# A nanobody against a Lachnospiraceae NUDIX hydrolase

A protein surface that mixes exposed hydrocarbon with charged side chains poses a double problem: a partner must cover the nonpolar parts while compensating any polar group that it takes away from water. The site on this NUDIX hydrolase from Lachnospiraceae is such a surface, with leucine, methionine and proline lying among glutamates and arginines. The binder is a nanobody (VHH) of 112 residues. Every structure and binding outcome described here comes from computation rather than experiment.

Target sequence: MSELRDRNGLTEEEYLKSYDPDKWKKPSLTADICIISKKGSEKKVLLIKRGNHPCLGKWAFPGGFSEEGERIEETATRELLEETGIAMTPKELTLVGVYSKPGRDPRGWTVSAAYLAVVDPDKVRPIAADDAADAGWFTVIAEDGNIRFLNAETELTLKDLAFDHDDIMMDALKKS

Starting nanobody: EVQLVESGGGLVQAGGSLRLSCVASGITIESQILAWYRQPPGNERDWVATIYLKVAAYADSVKGRFTVSRDNAKNTLYLQMNSLEPEDTATYYCWDKQNDIWGQGTLVTVSS

This is the structural model for those sequences.
């Protein structure tokens, strides 16, 4: 029955009518998904070759910008399905971390929530994503303090990864 | 017991259309990851389309021609196939990822 009012005499509804959501600058939010296929000691990671700026021609995790009204784990599952055809539920994702270092994205102030899913290659959807022209599963090779990512035609190092996906890769591999 | 039963296959001329159905029992499909696969004669099973909640993805070979959808009230997954080509000839299967259950398949033959 009683109506709560703030120091200016406003109800919550009255306050919100005058609230300016643009008063404070805000970052863009993205999700990135590290899918690791694990069988015995062999790990493969799914990477997509960027077809647009920034980082054109570099390799990145599947991912993208959140949409209004979307939970960030739903951004992750949506982008994964759209870009690779691989469907995961949010419960199958593990948060690796939030990546907010200034300058990580040359487009501006962008924060990413990075997720990990470890999959059994026998239970993941068969290979259509591996046949995409700009996507591939790379075997992770760690030797002599170096890390490489190999498939039949391409060899990558951490320098070939877009944005701060080198940091995300190393963090995700530790959790896998 | 979870079961998926496909239907709607048959013989169709190139350029024609078919709608496949996959009726589920023993589960509610609304929150499931559901997919269509096809197995052409003498070949491996190929991914066609996947739907999860309101998002769908398609193999390049069927984009723009095939549409996956579901009716939660009927607990049924659909595949609308338009502009069919002889290369679409295959046995079509539906799959529920969470339960790892396949249907028994429905044969689609596209004649020239």
């Amino acid at each position: 029955m009683s109506e709560l009012r703030d120091r200016n005499g406003l109800t919550e509804e009255e306050y919100l009518k005058s609230y300016d959501p643009d008063k404070w600058k805000k970052p863009s939010l993205t999700a990135d998904i590290c899918i690791i296929s694990k069988k015995g000691s062999e790990k493969k990671v799914l990477l997509i070759k960027r077809g647009n700026h920034p980082c054109l021609g570099k390799w990145a995790f599947p991912g993208g910008f959140s949409e209004e009204g979307e939970r960030i784990e739903e951004t992750a599952t949506r982008e994964l399905l759209e870009e690779t055809g691989i469907a995961m539920t949010p419960k199958e994702l593990t948060l690796v971390g939030v990546y907010s270092k200034p300058g990580r994205d040359p487009r501006g102030w962008t924060v990413s929530a990075a997720y990990l899913a470890v999959v059994d290659p026998d239970k993941v959807r068969p290979i259509a994503a591996d046949d995409a022209a700009d996507a591939g599963w790379f075997t992770v090779i760690a030797e002599d303090g170096n890390i490489r990512f190999l498939n039949a035609e391409t060899e990558l190092t951490l320098k070939d990864l877009a944005f701060d996906h080198d940091d995300i890769m190393m963090d995700a591999l530790k959790k896998s | 017991e979870v079961q998926l039963v496909e239907s709607g296959g048959g013989l169709v001329q190139a350029g024609g259309s078919l709608r496949l159905s996959c009726v589920a029992s023993g589960i509610t499909i609304e929150s499931q990851i559901l997919a269509w696969y096809r197995q052409p004669p003498g070949n491996e099973r190929d991914w066609v389309a996947t739907i999860y909640l309101k998002v769908a993805a398609y193999a390049d070979s069927v984009k723009g021609r095939f549409t996956v959808s579901r009716d939660n009230a009927k607990n049924t997954l659909y595949l609308q196939m338009n502009s069919l080509e002889p290369e679409d000839t295959a046995t079509y299967y539906c799959w529920d990822k969470q339960n790892d259950i396949w249907g028994q398949g429905t044969l689609v033959t596209v004649s020239s």

Numbering is sequential along each chain and follows no antibody scheme. At the start, the binder's CDR2 lies against the target helix bearing R78, L81 and E82 and reaches target T89 and P90. CDR1 and CDR3 meet the target loop around A87, while framework residues Y37 and W47 touch target R125 and G85, respectively. Each trial alters the parent, meaning the best design so far.

## Trial 1: S31D

Binder S31, in CDR1, has no steady contact with the target. According to the prediction, the S31D variant binds better than the parent. The aspartate finds no lasting partner either, so direct contacts do not explain the gain. S31D is carried forward.

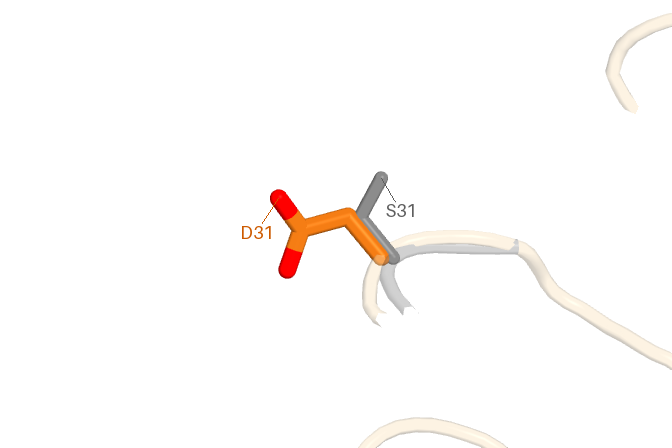
S31D, with no target residue near enough to draw; close-ups show old side chains in gray, new ones in orange and target residues in blue. The close-ups each come from a single predicted structure, whose polar contacts are dashed; the text follows the consensus of the predictions, so the two can differ.

## Trial 2: V55K/W95Q/D100W

In CDR2, V55 rests against target R78, L81 and E82. In CDR3, W95 lies against target R125, with which D100 forms a salt bridge. Taken together, the substitutions appear in the model to disfavor binding strongly. The variant cannot be placed reliably on the target. Lysine may crowd or repel R78, and R125 may lose its partners, but these effects cannot be separated. The parent stays.

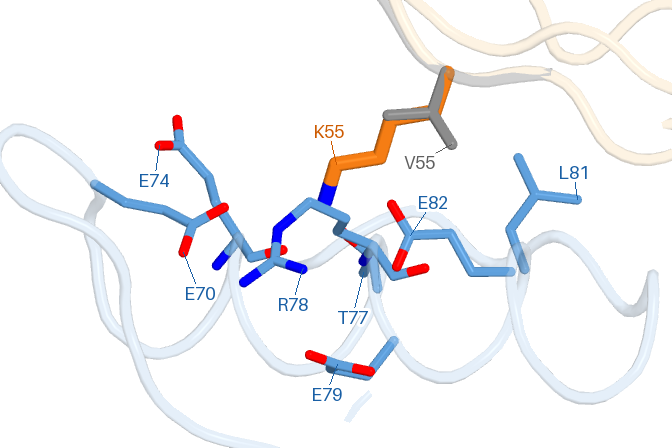
V55K overlaid on the parent's pose, near target R78, L81 and E82.

## Trial 3: A56T

A56 in CDR2 makes no persistent target contact. The computed binding call for A56T is essentially no change. Threonine also stays clear of the target, which probably leaves its added methyl and hydroxyl groups with little to do. The parent is retained.

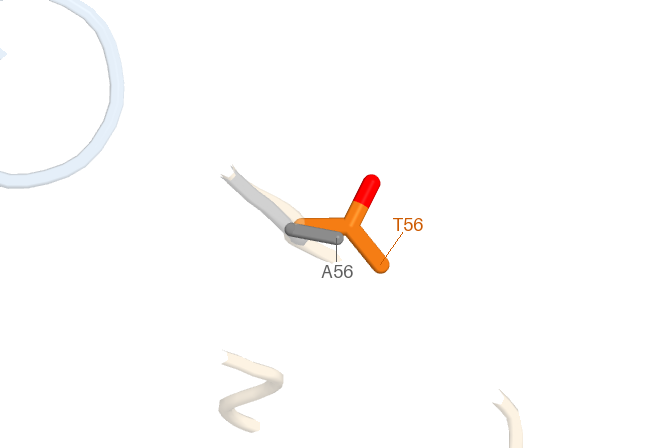
A56T, with no target residue within drawing distance.

## Trial 4: I33V/A57S/K97I

I33 in CDR1 touches target A87 and M88, and A57 in CDR2 touches target L81. K97 in CDR3 hydrogen-bonds to the backbone of A87 and forms a salt bridge with target E92. The variant's predicted affinity decreases sharply, and it is set aside. No dependable binding geometry emerges. Isoleucine can make neither of lysine's polar interactions, a plausible cause, although the other substitutions may also weaken packing.

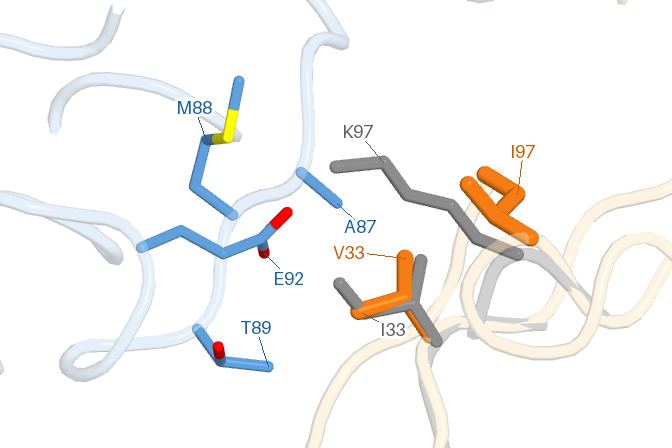
I33V and K97I overlaid on the parent's pose, beside target A87, M88, T89 and E92.

## Trial 5: Y52L

Y52 in CDR2 lies against target T89. The predicted effect of Y52L on binding is strongly unfavorable, so tyrosine stays. The variant's position on the target is uncertain. Leucine is hydrophobic but lacks both the flat ring and the hydroxyl, suggesting that nonpolar bulk alone is insufficient here.

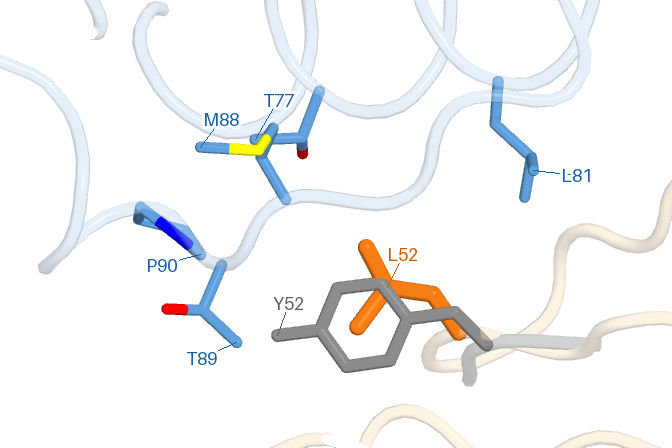
Y52L among target T77, L81, M88, T89 and P90.

## Trial 6: T50H/Y52V/W95L

T50 and Y52 in CDR2 touch target L81 and T89, respectively, and W95 in CDR3 touches target R125. The modelled outcome is a greatly destabilized complex, with no well-defined arrangement. Losing the tyrosine could suffice, given the previous trial, but a bulkier histidine beside L81 and a smaller side chain beside R125 may contribute. The parent is unchanged.

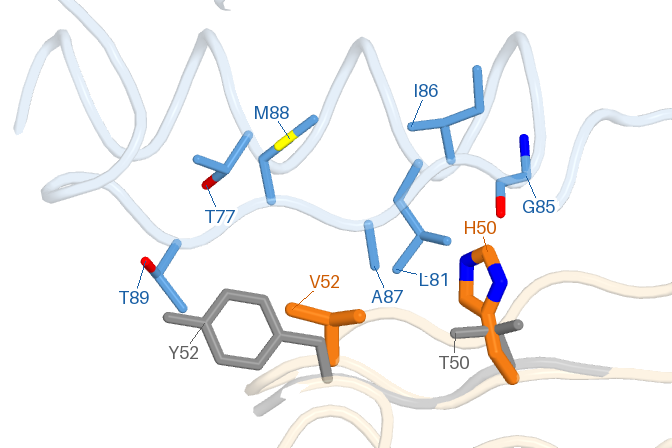
Y52V and T50H overlaid on the parent's pose, near target L81, M88 and T89.

## Trial 7: Q32E/A56T/Y58R

Q32 lies in CDR1, A56 and Y58 lie in CDR2, and none touches the target consistently. According to the prediction, this variant binds better than the parent, and it becomes the new parent. The new side chains also lack steady contacts, but elsewhere binder W102 now meets target R125. The effect may be indirect, through loop shape or overall electrostatics. Since A56T alone appears neutral, the gain probably needs at least one of the other substitutions.

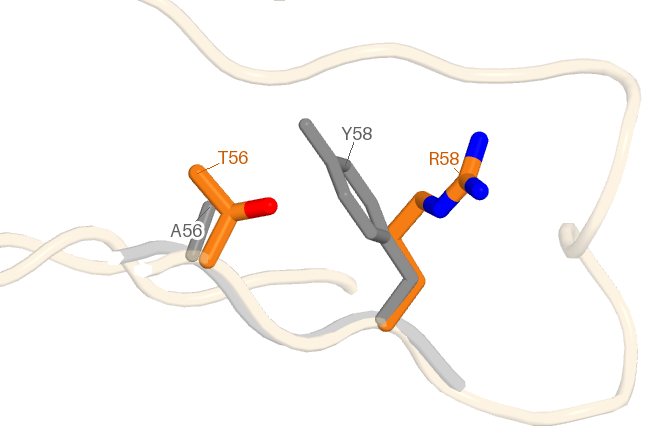
A56T and Y58R, with no target residue close enough to show.

## Trial 8: I33V/T50K/Y52E

Binder I33 now spans target A87, M88 and T89, while binder T50 touches target L81 and binder Y52 touches T89. As a set, the substitutions are predicted to disfavor binding heavily, and they are dropped. No reliable complex is obtained. Placing charges at packing positions probably carries a cost in lost hydration, in addition to removing the tyrosine ring and shortening I33.

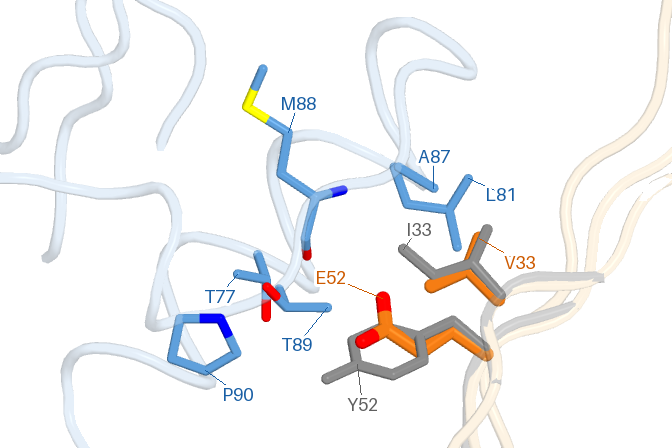
Y52E and I33V overlaid on the parent's pose, near target A87, M88, T89 and P90.

## Trial 9: Y52W/W95F/K97Q

Binder Y52 and W95 rest on target T89 and R125, respectively, and binder K97 links the target's A87 backbone and E92. The computed binding call is a large loss, so the parent stays.

Tryptophan at position 52 still touches T89. Glutamine lies against A87 and keeps the backbone hydrogen bond, but being neutral it forms no salt bridge. The smaller F95 only grazes R125, and binder W102 loses contact with it. The missing ion pair and thinner cover over the arginine are likely contributors, though no substitution is isolated.

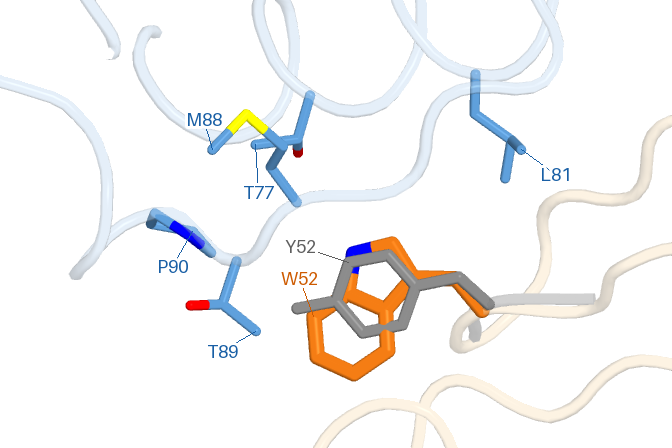
Y52W beside target T77, L81, M88, T89 and P90.

## Trial 10: K97F

The ammonium group of binder K97 serves both the backbone of target A87 and the carboxylate of target E92. With K97F, predicted affinity decreases steeply, and lysine is kept. The model settles on no clear placement. This single substitution shows that the position matters, probably because a phenyl ring offers neither a hydrogen-bond donor nor a positive charge.

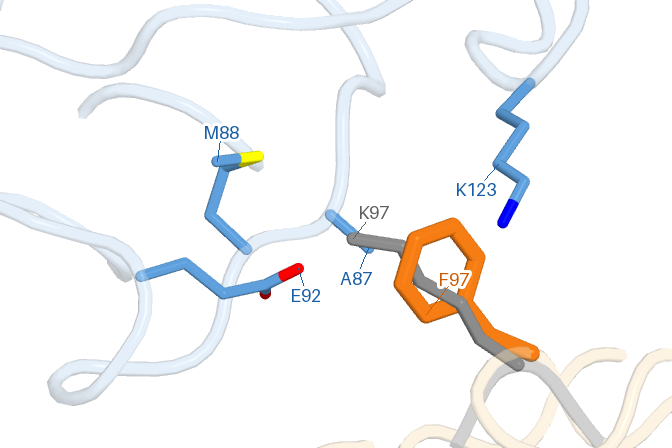
K97F near target A87, M88, E92 and K123.

## Trial 11: Y52M/D100S

Binder Y52 contacts target T89, whereas D100 in CDR3 only brushes target R125 in this parent. The expected effect on binding is highly unfavorable, and the pair is discarded. The bound geometry is unresolved. With D100 so lightly engaged, exchanging a rigid ring for flexible methionine seems the likelier cause, though D100S is not tested alone.

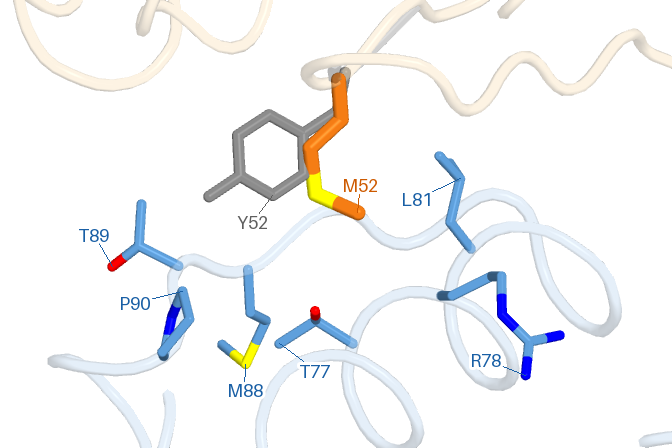
Y52M with target T77, R78, L81, T89 and P90.

## Trial 12: Y52S

This substitution replaces the binder's tyrosine, which lies against target T89, with another hydroxyl-bearing residue. In the model, Y52S severely destabilizes the complex, leaving no trustworthy orientation. Serine is presumably too short to supply the ring's surface or to put its hydroxyl in the same place. The parent stands.

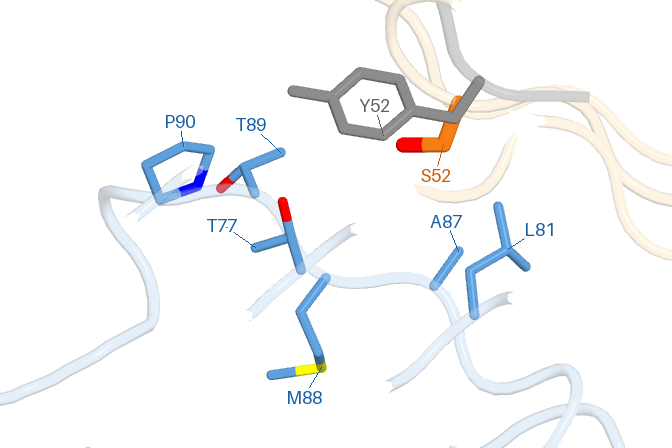
Y52S near target L81, A87, M88, T89 and P90.

## Trial 13: Y52F

Here binder Y52 keeps the ring that touches target T89 and loses only its hydroxyl. According to the prediction, the variant binds far worse than the parent, and it is not adopted. Phenylalanine still lies against T89 and also touches target P90, so the contacts do not explain the loss. The hydroxyl appears to matter, although no hydrogen bond to the target is identified for it.

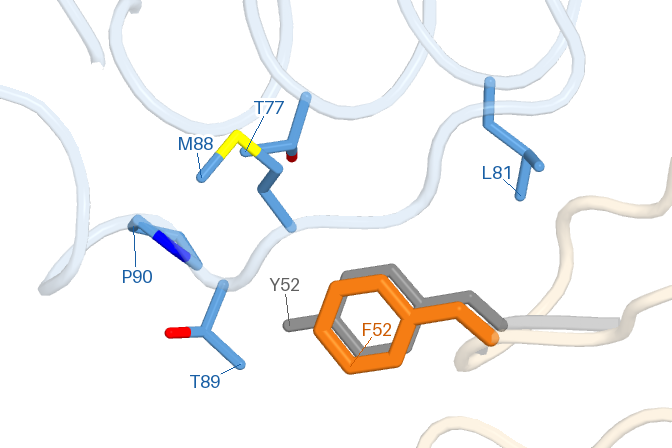
Y52F alongside target T77, L81, M88, T89 and P90.

## Trial 14: V55A/A57G

Both CDR2 residues face the target helix, V55 touching its R78, L81 and E82, and A57 its L81. Taken together, the substitutions appear to favor binding in the model, and both are carried forward.

Binder A55 retains only the R78 contact, G57 scarcely reaches L81, and binder Y37 and W102 no longer touch target R125. These reduced contacts do not themselves explain a gain. Smaller residues may let CDR2 settle against the target with less strain, but neither substitution can be credited separately.

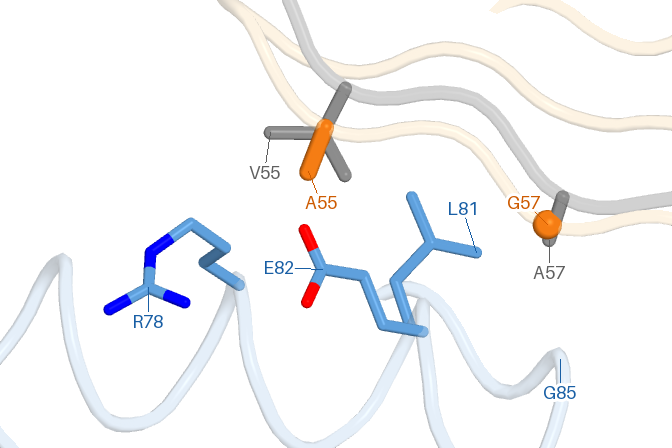
V55A and A57G beside target R78, L81, E82 and G85.

## Trial 15: I51P/K54R/T56N

In CDR2, I51 lightly touches target L81, and T56 grazes target L81 and E82. Binder K54 forms salt bridges with target E67 and E70 while lying near the like charge of target R78. The computed binding call is a large loss, and the parent is kept. The variant has no convincing bound arrangement. Proline removes a backbone hydrogen-bond donor and may distort the start of CDR2, while arginine may fit less well beside R78; the individual effects are unknown.

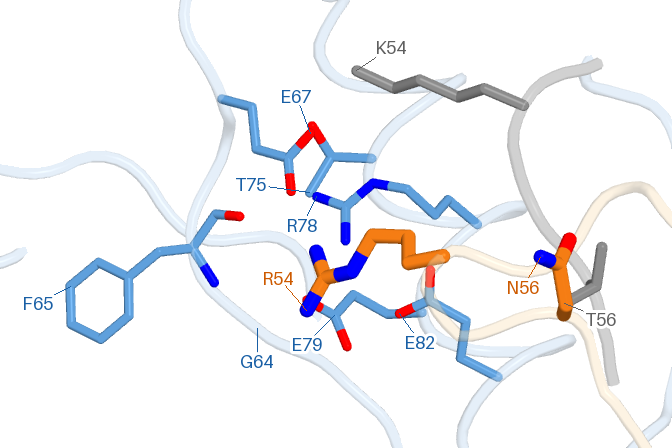
K54R and T56N overlaid on the parent's pose, near target E67, R78, E79 and E82.

## The resulting design

The best design is that of trial 14, carrying S31D/Q32E/V55A/A56T/A57G/Y58R. It is predicted to bind far better than the starting nanobody, and its interface is modelled with confidence.

Final sequence: EVQLVESGGGLVQAGGSLRLSCVASGITIEDEILAWYRQPPGNERDWVATIYLKATGRADSVKGRFTVSRDNAKNTLYLQMNSLEPEDTATYYCWDKQNDIWGQGTLVTVSS

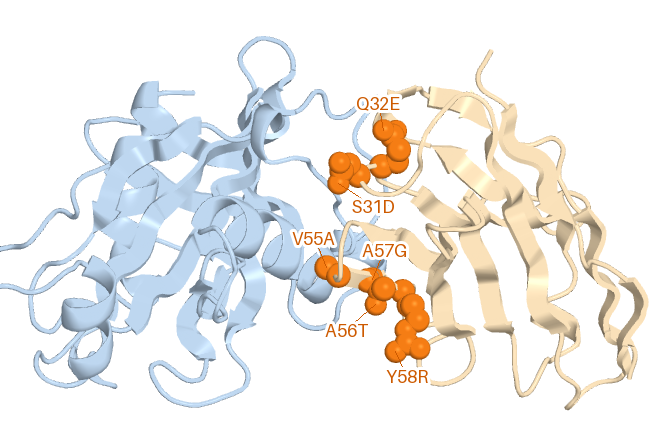
The final complex, with the target in pale blue, the binder in pale orange and side chains that differ from the start as orange spheres.

## What the site asks of a binder

The predictions most clearly favor tyrosine at binder position 52 and lysine at 97. In the final complex, Y52 lies against target T77, T89 and P90, and both its ring and its hydroxyl seem necessary. K97 offers a donor to the backbone of target A87 and a positive charge to target E92.

Packing surrounds these residues. Binder I33 covers target A87, M88 and T89, and binder Q98 also touches T89. The binder's W47 meets target G85 and P126, its T50 meets target L81, its L53 meets target E74, and its W95 meets target R125. Binder K54 pairs with target E67 and E70. Keeping these side chains is prudent, but the evidence is weaker, since they are changed only in combination or not at all.

The predicted gains come from small residues at binder positions 55 and 57, facing the helix, and from charged substitutions outside the direct contacts. The predictions argue against replacing Y52, even with phenylalanine, or removing the charge of K97. More tentatively, they disfavor shrinking W95, putting bulky or charged residues at binder positions 50 and 55, and introducing proline at 51.